# Reshaping a minibinder against an archaeal GTP-binding protein

Our target was a GTP-binding protein from a Candidatus Lokiarchaeota archaeon: MYDANFKIILFGDETEGKKILTHKYMINLFTSSQADTLGVDFEVKSLSVNGFKVKLQIWDISGDRRFRDLLPTYISHARGGLFVYDVSEKSSLTNINFWLSLIKNVLKKDEIFPIVAVGVKPVSINQRQITLEESKVLADLYNLDDILECCTKSGSNIEEMFETLSKIIIERSPLPIEPINSIDKQKTKRNGLYAKKKSKKKKKKRKSNH

We began with this 63-residue minibinder: LLDLVREALINTLEFRAENGDEVKDDVAEFKEQVIEKGRQYGFSDDELRDALREAEEVVRENQ

The site was a mostly helical face of the target, with greasy V137, L138 and L141 flanked by acidic E134 and D140, and a neighbouring stretch from K90 to K104. The binder laid two helices across it. Every structure and binding effect here was computed, and none was measured. Each step started from the template, the best design up to that point.

## V5→Q, E7→R and F30→Y

In silico, this variant's affinity fell far below the template's. No reliable pose emerged, so we had only the old contacts to reason from. Arginine put a positive charge where E7 had paired with the target's K90, and glutamine put a polar group against its L141. F30, which had leaned on the target's Y142, gained a hydroxyl.

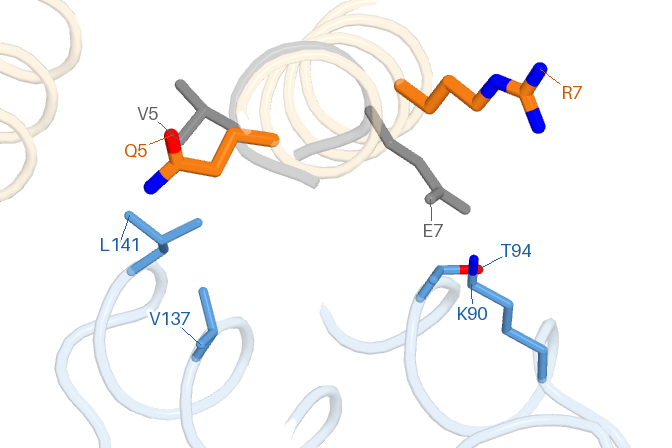
E7→R and V5→Q overlaid on the earlier pose near target K90 and L141, with old side chains gray, new ones orange and target residues blue. These views use one predicted model apiece and draw its polar contacts as dashes; the text counts only contacts that most of the models share.

## E7→W, F15→V and R16→D

The predicted outlook for binding was negative, and the pose was uncertain. Aspartate might have relieved R16's repulsion from the target's K104. But the binder also gave up its salt bridge to K90 and the ring that had covered target N97, F98 and S101.

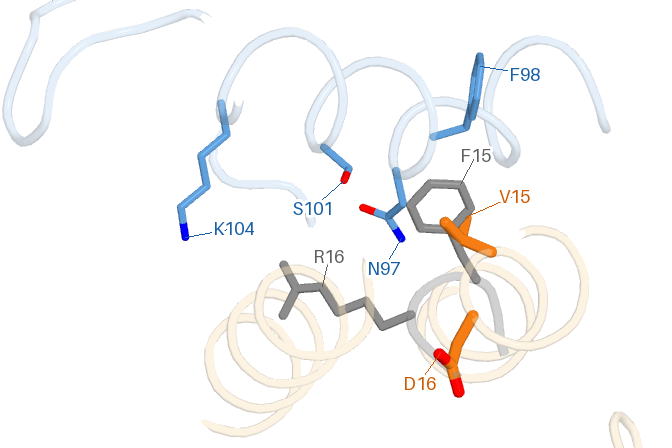
F15→V and R16→D beside target N97, F98, S101 and K104.

## L1→W, F15→T and D26→W

This trio was predicted to bind more tightly, and it became the template. W26 traded a salt bridge with the target's K104 for packing across L100, S101 and K104. The smaller T15 kept target N97 and F98 but lost S101, while W1, like the leucine, rested on V137. The broad indole at 26 may have compensated for the lost ring, though no replacement was tested alone.

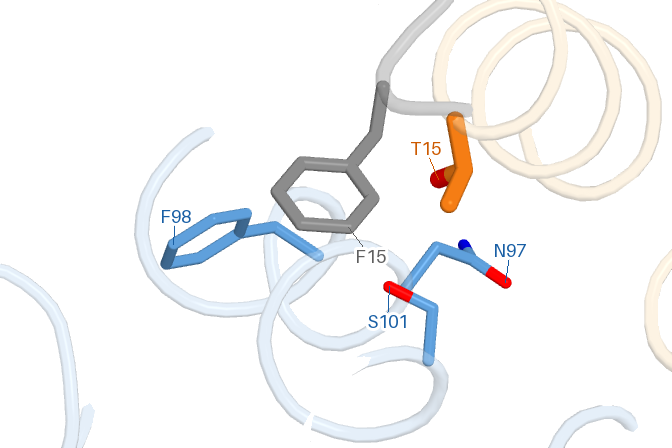
F15→T near target N97, F98 and S101, with the old binder overlaid on the new pose.

## E7→N, W26→L and Q33→H

Modelled affinity stood far below the template's, with no dependable pose. Asparagine removed the charge facing the target's K90, leucine offered less surface than tryptophan, and histidine may have disrupted Q33's hydrogen bond to the backbone of target L141.

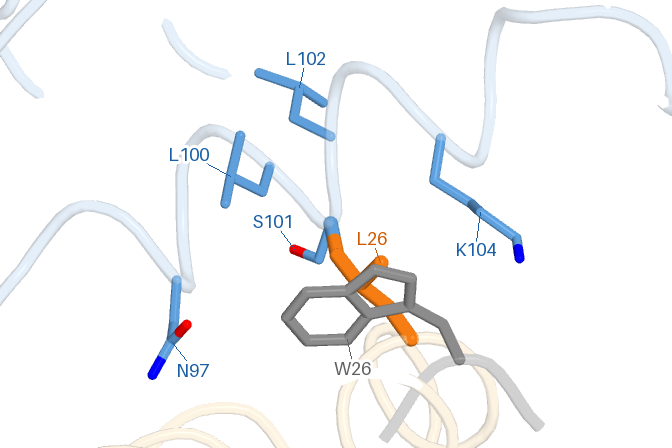
W26→L beside target L100, S101 and K104.

## T12→M, K37→A and Y41→R

Here the binder badly underperformed the template in the prediction and found no convincing placement. K37 and Y41 had both held the target's D140, by a salt bridge and a hydrogen bond, and both had packed against L141. Changing them together plausibly undid that grip. T12's hydrogen bond to target N97 went too.

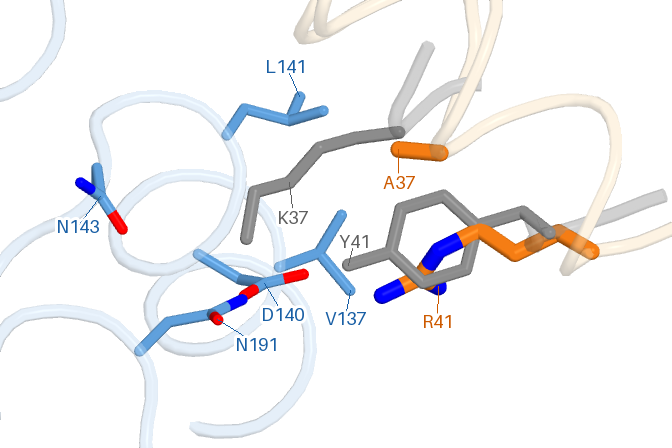
K37→A and Y41→R overlaid on the earlier pose near target D140 and L141.

## D3→Y and T15→F

This pair greatly strengthened the computed interaction and was carried forward. D3 had made no lasting contact, whereas tyrosine packed against the target's E134 and hydrogen-bonded to it. The restored F15 again spanned target N97, F98 and S101. Either could explain the gain, since both added contact and one also removed an acid near an acid.

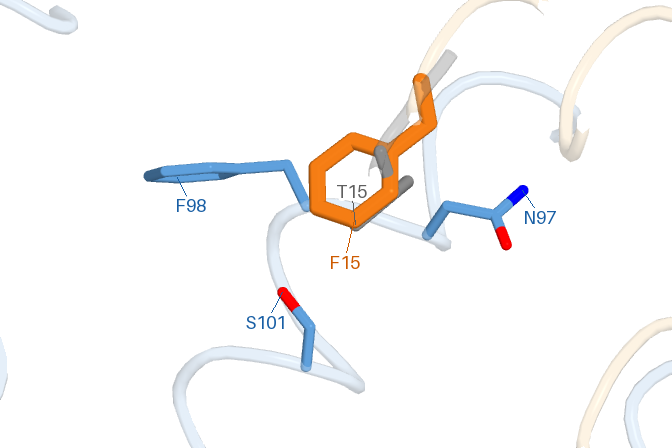
T15→F against target N97, F98 and S101.

## L4→H, V5→A and V34→L

Predicted affinity declined sharply, and no pose could be trusted. L4 had nestled among the target's E134, V137 and L138, where polar histidine was probably a poor substitute. The other replacements shrank one neighbour of target L141 and enlarged another.

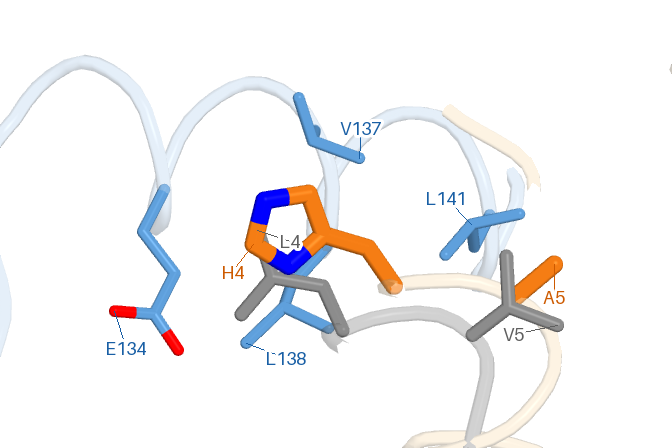
L4→H and V5→A near target E134, V137, L138 and L141.

## V5→A, E7→D and G38→A

The computed outlook was unfavourable, although the binder stayed docked. D7 kept the salt bridge to the target's K90 but lost the packing on K90 and T94, suggesting that length mattered as well as charge. A5 and A38 only grazed target L141, and the binder's Y41 stopped packing on it.

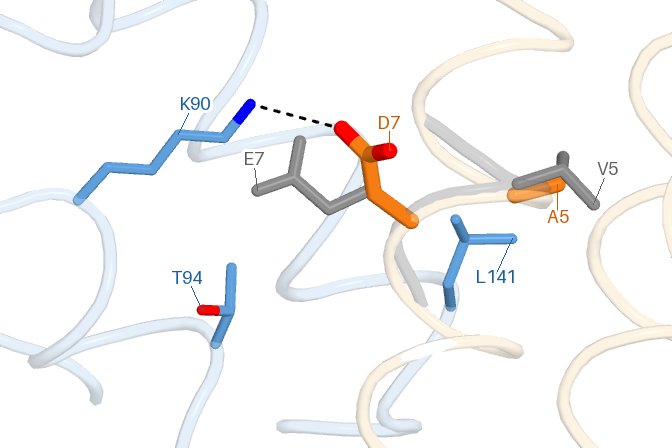
E7→D and V5→A near target K90, T94 and L141.

## E7→Y, A8→F and N11→R

This variant was predicted to be far looser, with no settled pose. Phenylalanine may have been too large for A8's spot beside the target's L138, L141 and Y142. The other replacements removed the acid facing target K90 and the amide bonded to T94.

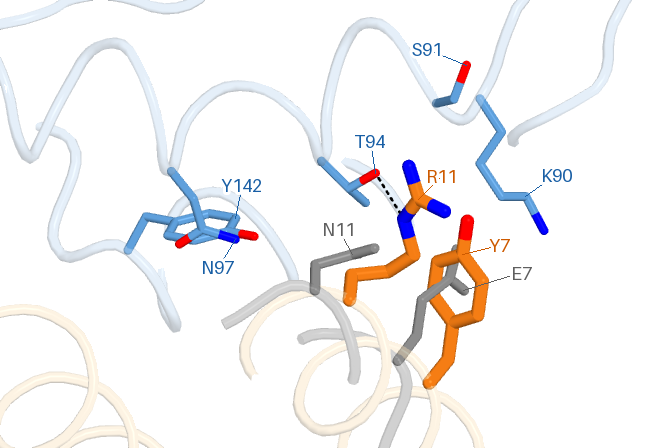
N11→R and E7→Y near target K90 and T94.

## N19→D, E29→S and Q33→H

Expected affinity landed well below the template's, again without a credible pose. N19 had only brushed the target, so the likelier costs were E29's salt bridge to target K104 and Q33's bond to the L141 backbone.

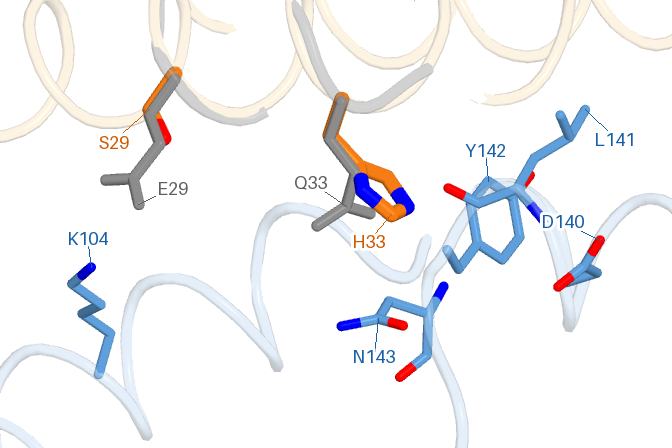
Q33→H and E29→S overlaid on the earlier pose near target K104, L141 and N143.

## F15→Y and K37→R

In the model, this binder underperformed the template. Y15 touched the same target residues as F15, and R37 kept the salt bridge to the target's D140 while adding hydrogen bonds to its backbone and to N143. Some packing on target D140 and K90 was lost, but the contacts did not clearly explain the decline.

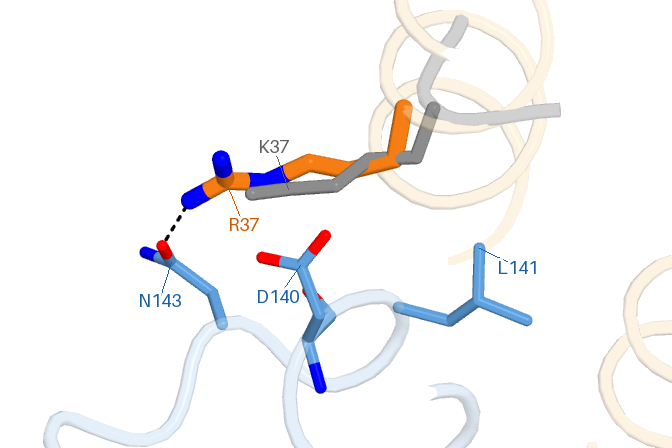
K37→R beside target D140, L141 and N143.

## L4→D, W26→D and K37→A

These replacements severely weakened the predicted interaction and left the pose unresolved. D4 put a charge against greasy target residues and near acidic E134, while A37 abandoned the salt bridge to D140. Beside those changes, the effect of losing W26's packing could not be judged.

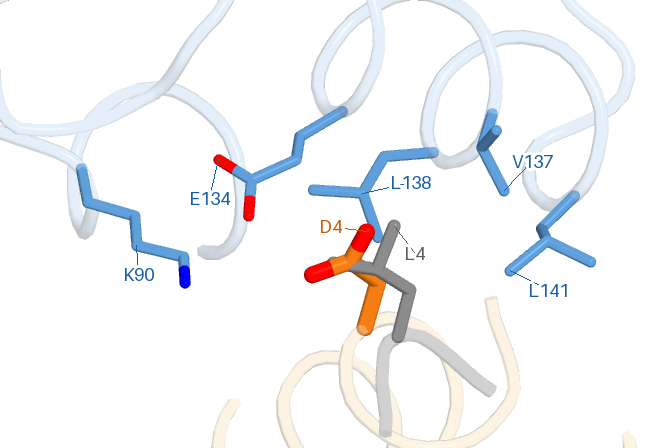
L4→D overlaid on the earlier pose near target E134, V137 and L138.

## W1→H, T12→I and W26→D

Computed affinity improved, and this became the template. D26 hydrogen-bonded to the target's S101, while H1 and I12 made only glancing contact. Elsewhere, the binder's A8 packed on target L141, F30 shifted from target Y142 toward S101, and N11 moved its hydrogen bond from target T94 to Y142. That resettling may have helped. W26→D had now appeared in both a loss and a gain, so its companions evidently mattered.

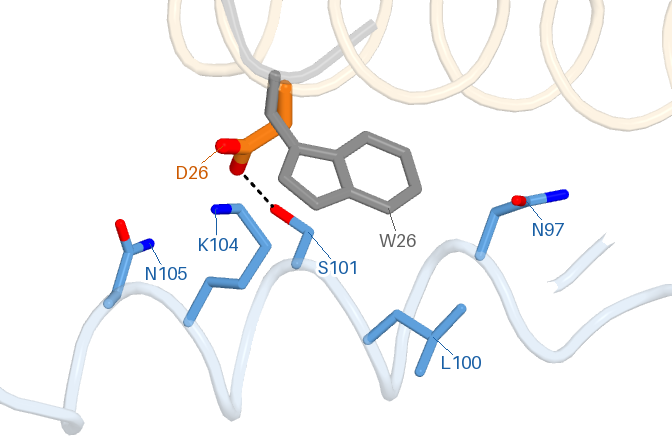
W26→D near target L100, S101 and K104.

## Y3→W, F15→S and K37→E

The predicted outlook was strongly negative, with no trustworthy pose. Glutamate faced the target's D140 with a like charge, serine stripped away F15's ring, and tryptophan lacked the hydroxyl with which Y3 could bond to target E134.

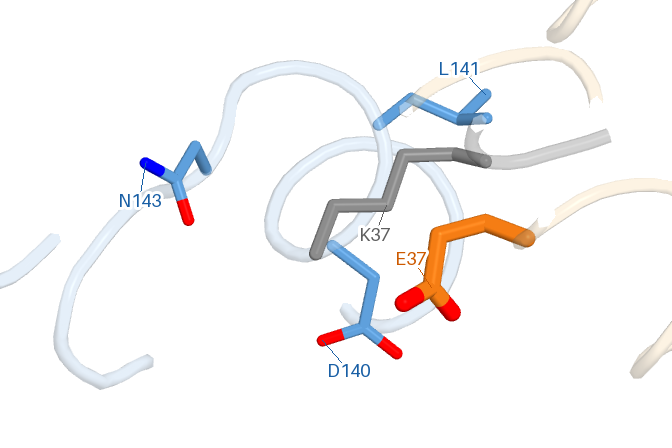
K37→E beside target D140, L141 and N143.

## L4→V, F15→R and F30→M

This combination was modelled as much looser and could not be placed reliably. It shortened L4 and removed both phenylalanine rings from around the target's N97 and S101, probably sacrificing too much close packing.

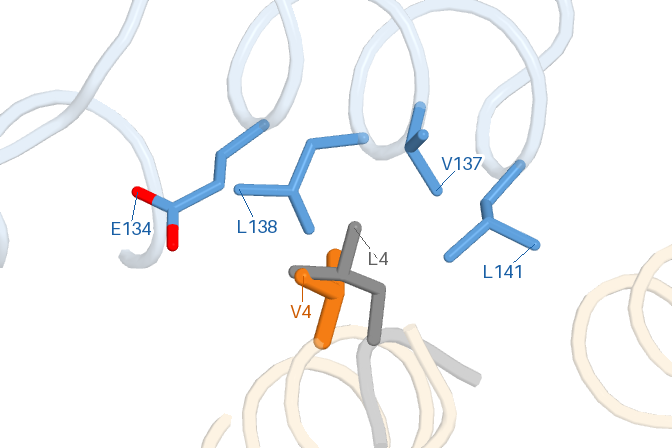
L4→V near target E134, V137 and L138.

## L4→V and K37→Y

Predicted affinity stood far below the template's, and the binder moved elsewhere. V4 and Y37 now touched the target's T37, with Y37 also against its L38. A shorter side chain at 4 and the loss of the charge facing target D140 may together have released the original site.

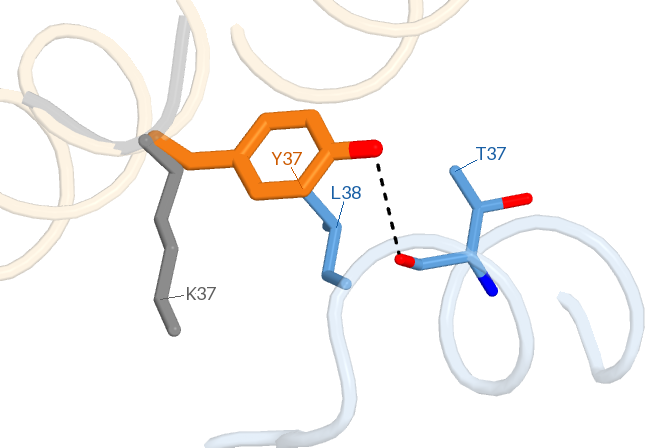
K37→Y near target T37 and L38, with the old binder overlaid on the new pose.

## What the predictions favored

The best design came from the W1→H, T12→I and W26→D step: HLYLVREALINILEFRAENGDEVKDDVAEFKEQVIEKGRQYGFSDDELRDALREAEEVVRENQ

It differed from the start only by L1→H, D3→Y and T12→I, yet was predicted to bind far better, with a confidently modelled interface.

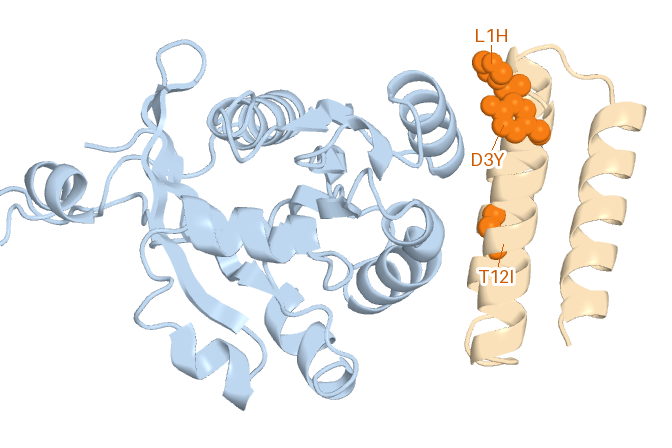
The final complex, with the target pale blue, the binder pale orange and side chains that differ from the start as orange spheres.

Because replacements always came in groups, the lessons were inferences. The predictions favored a greasy centre, with binder L4, V5, a small A8 and V34 over the target's V137, L138 and L141, and phenylalanines at 15 and 30 around target N97 and S101.

Around that centre they favored matched polar partners: binder E7 for target K90, E29 for K104, K37 and Y41 for D140, Y3 for E134, N11 for Y142, and Q33 for the backbone at L141. Binder positions 1, 12 and 26 were more forgiving.

The things to avoid were shrinking L4 or making it polar, crowding position 8, and shortening, neutralizing or reversing the charged side chains at 7 and 37. Even the conservative E7→D and K37→R belonged to variants predicted to bind more weakly.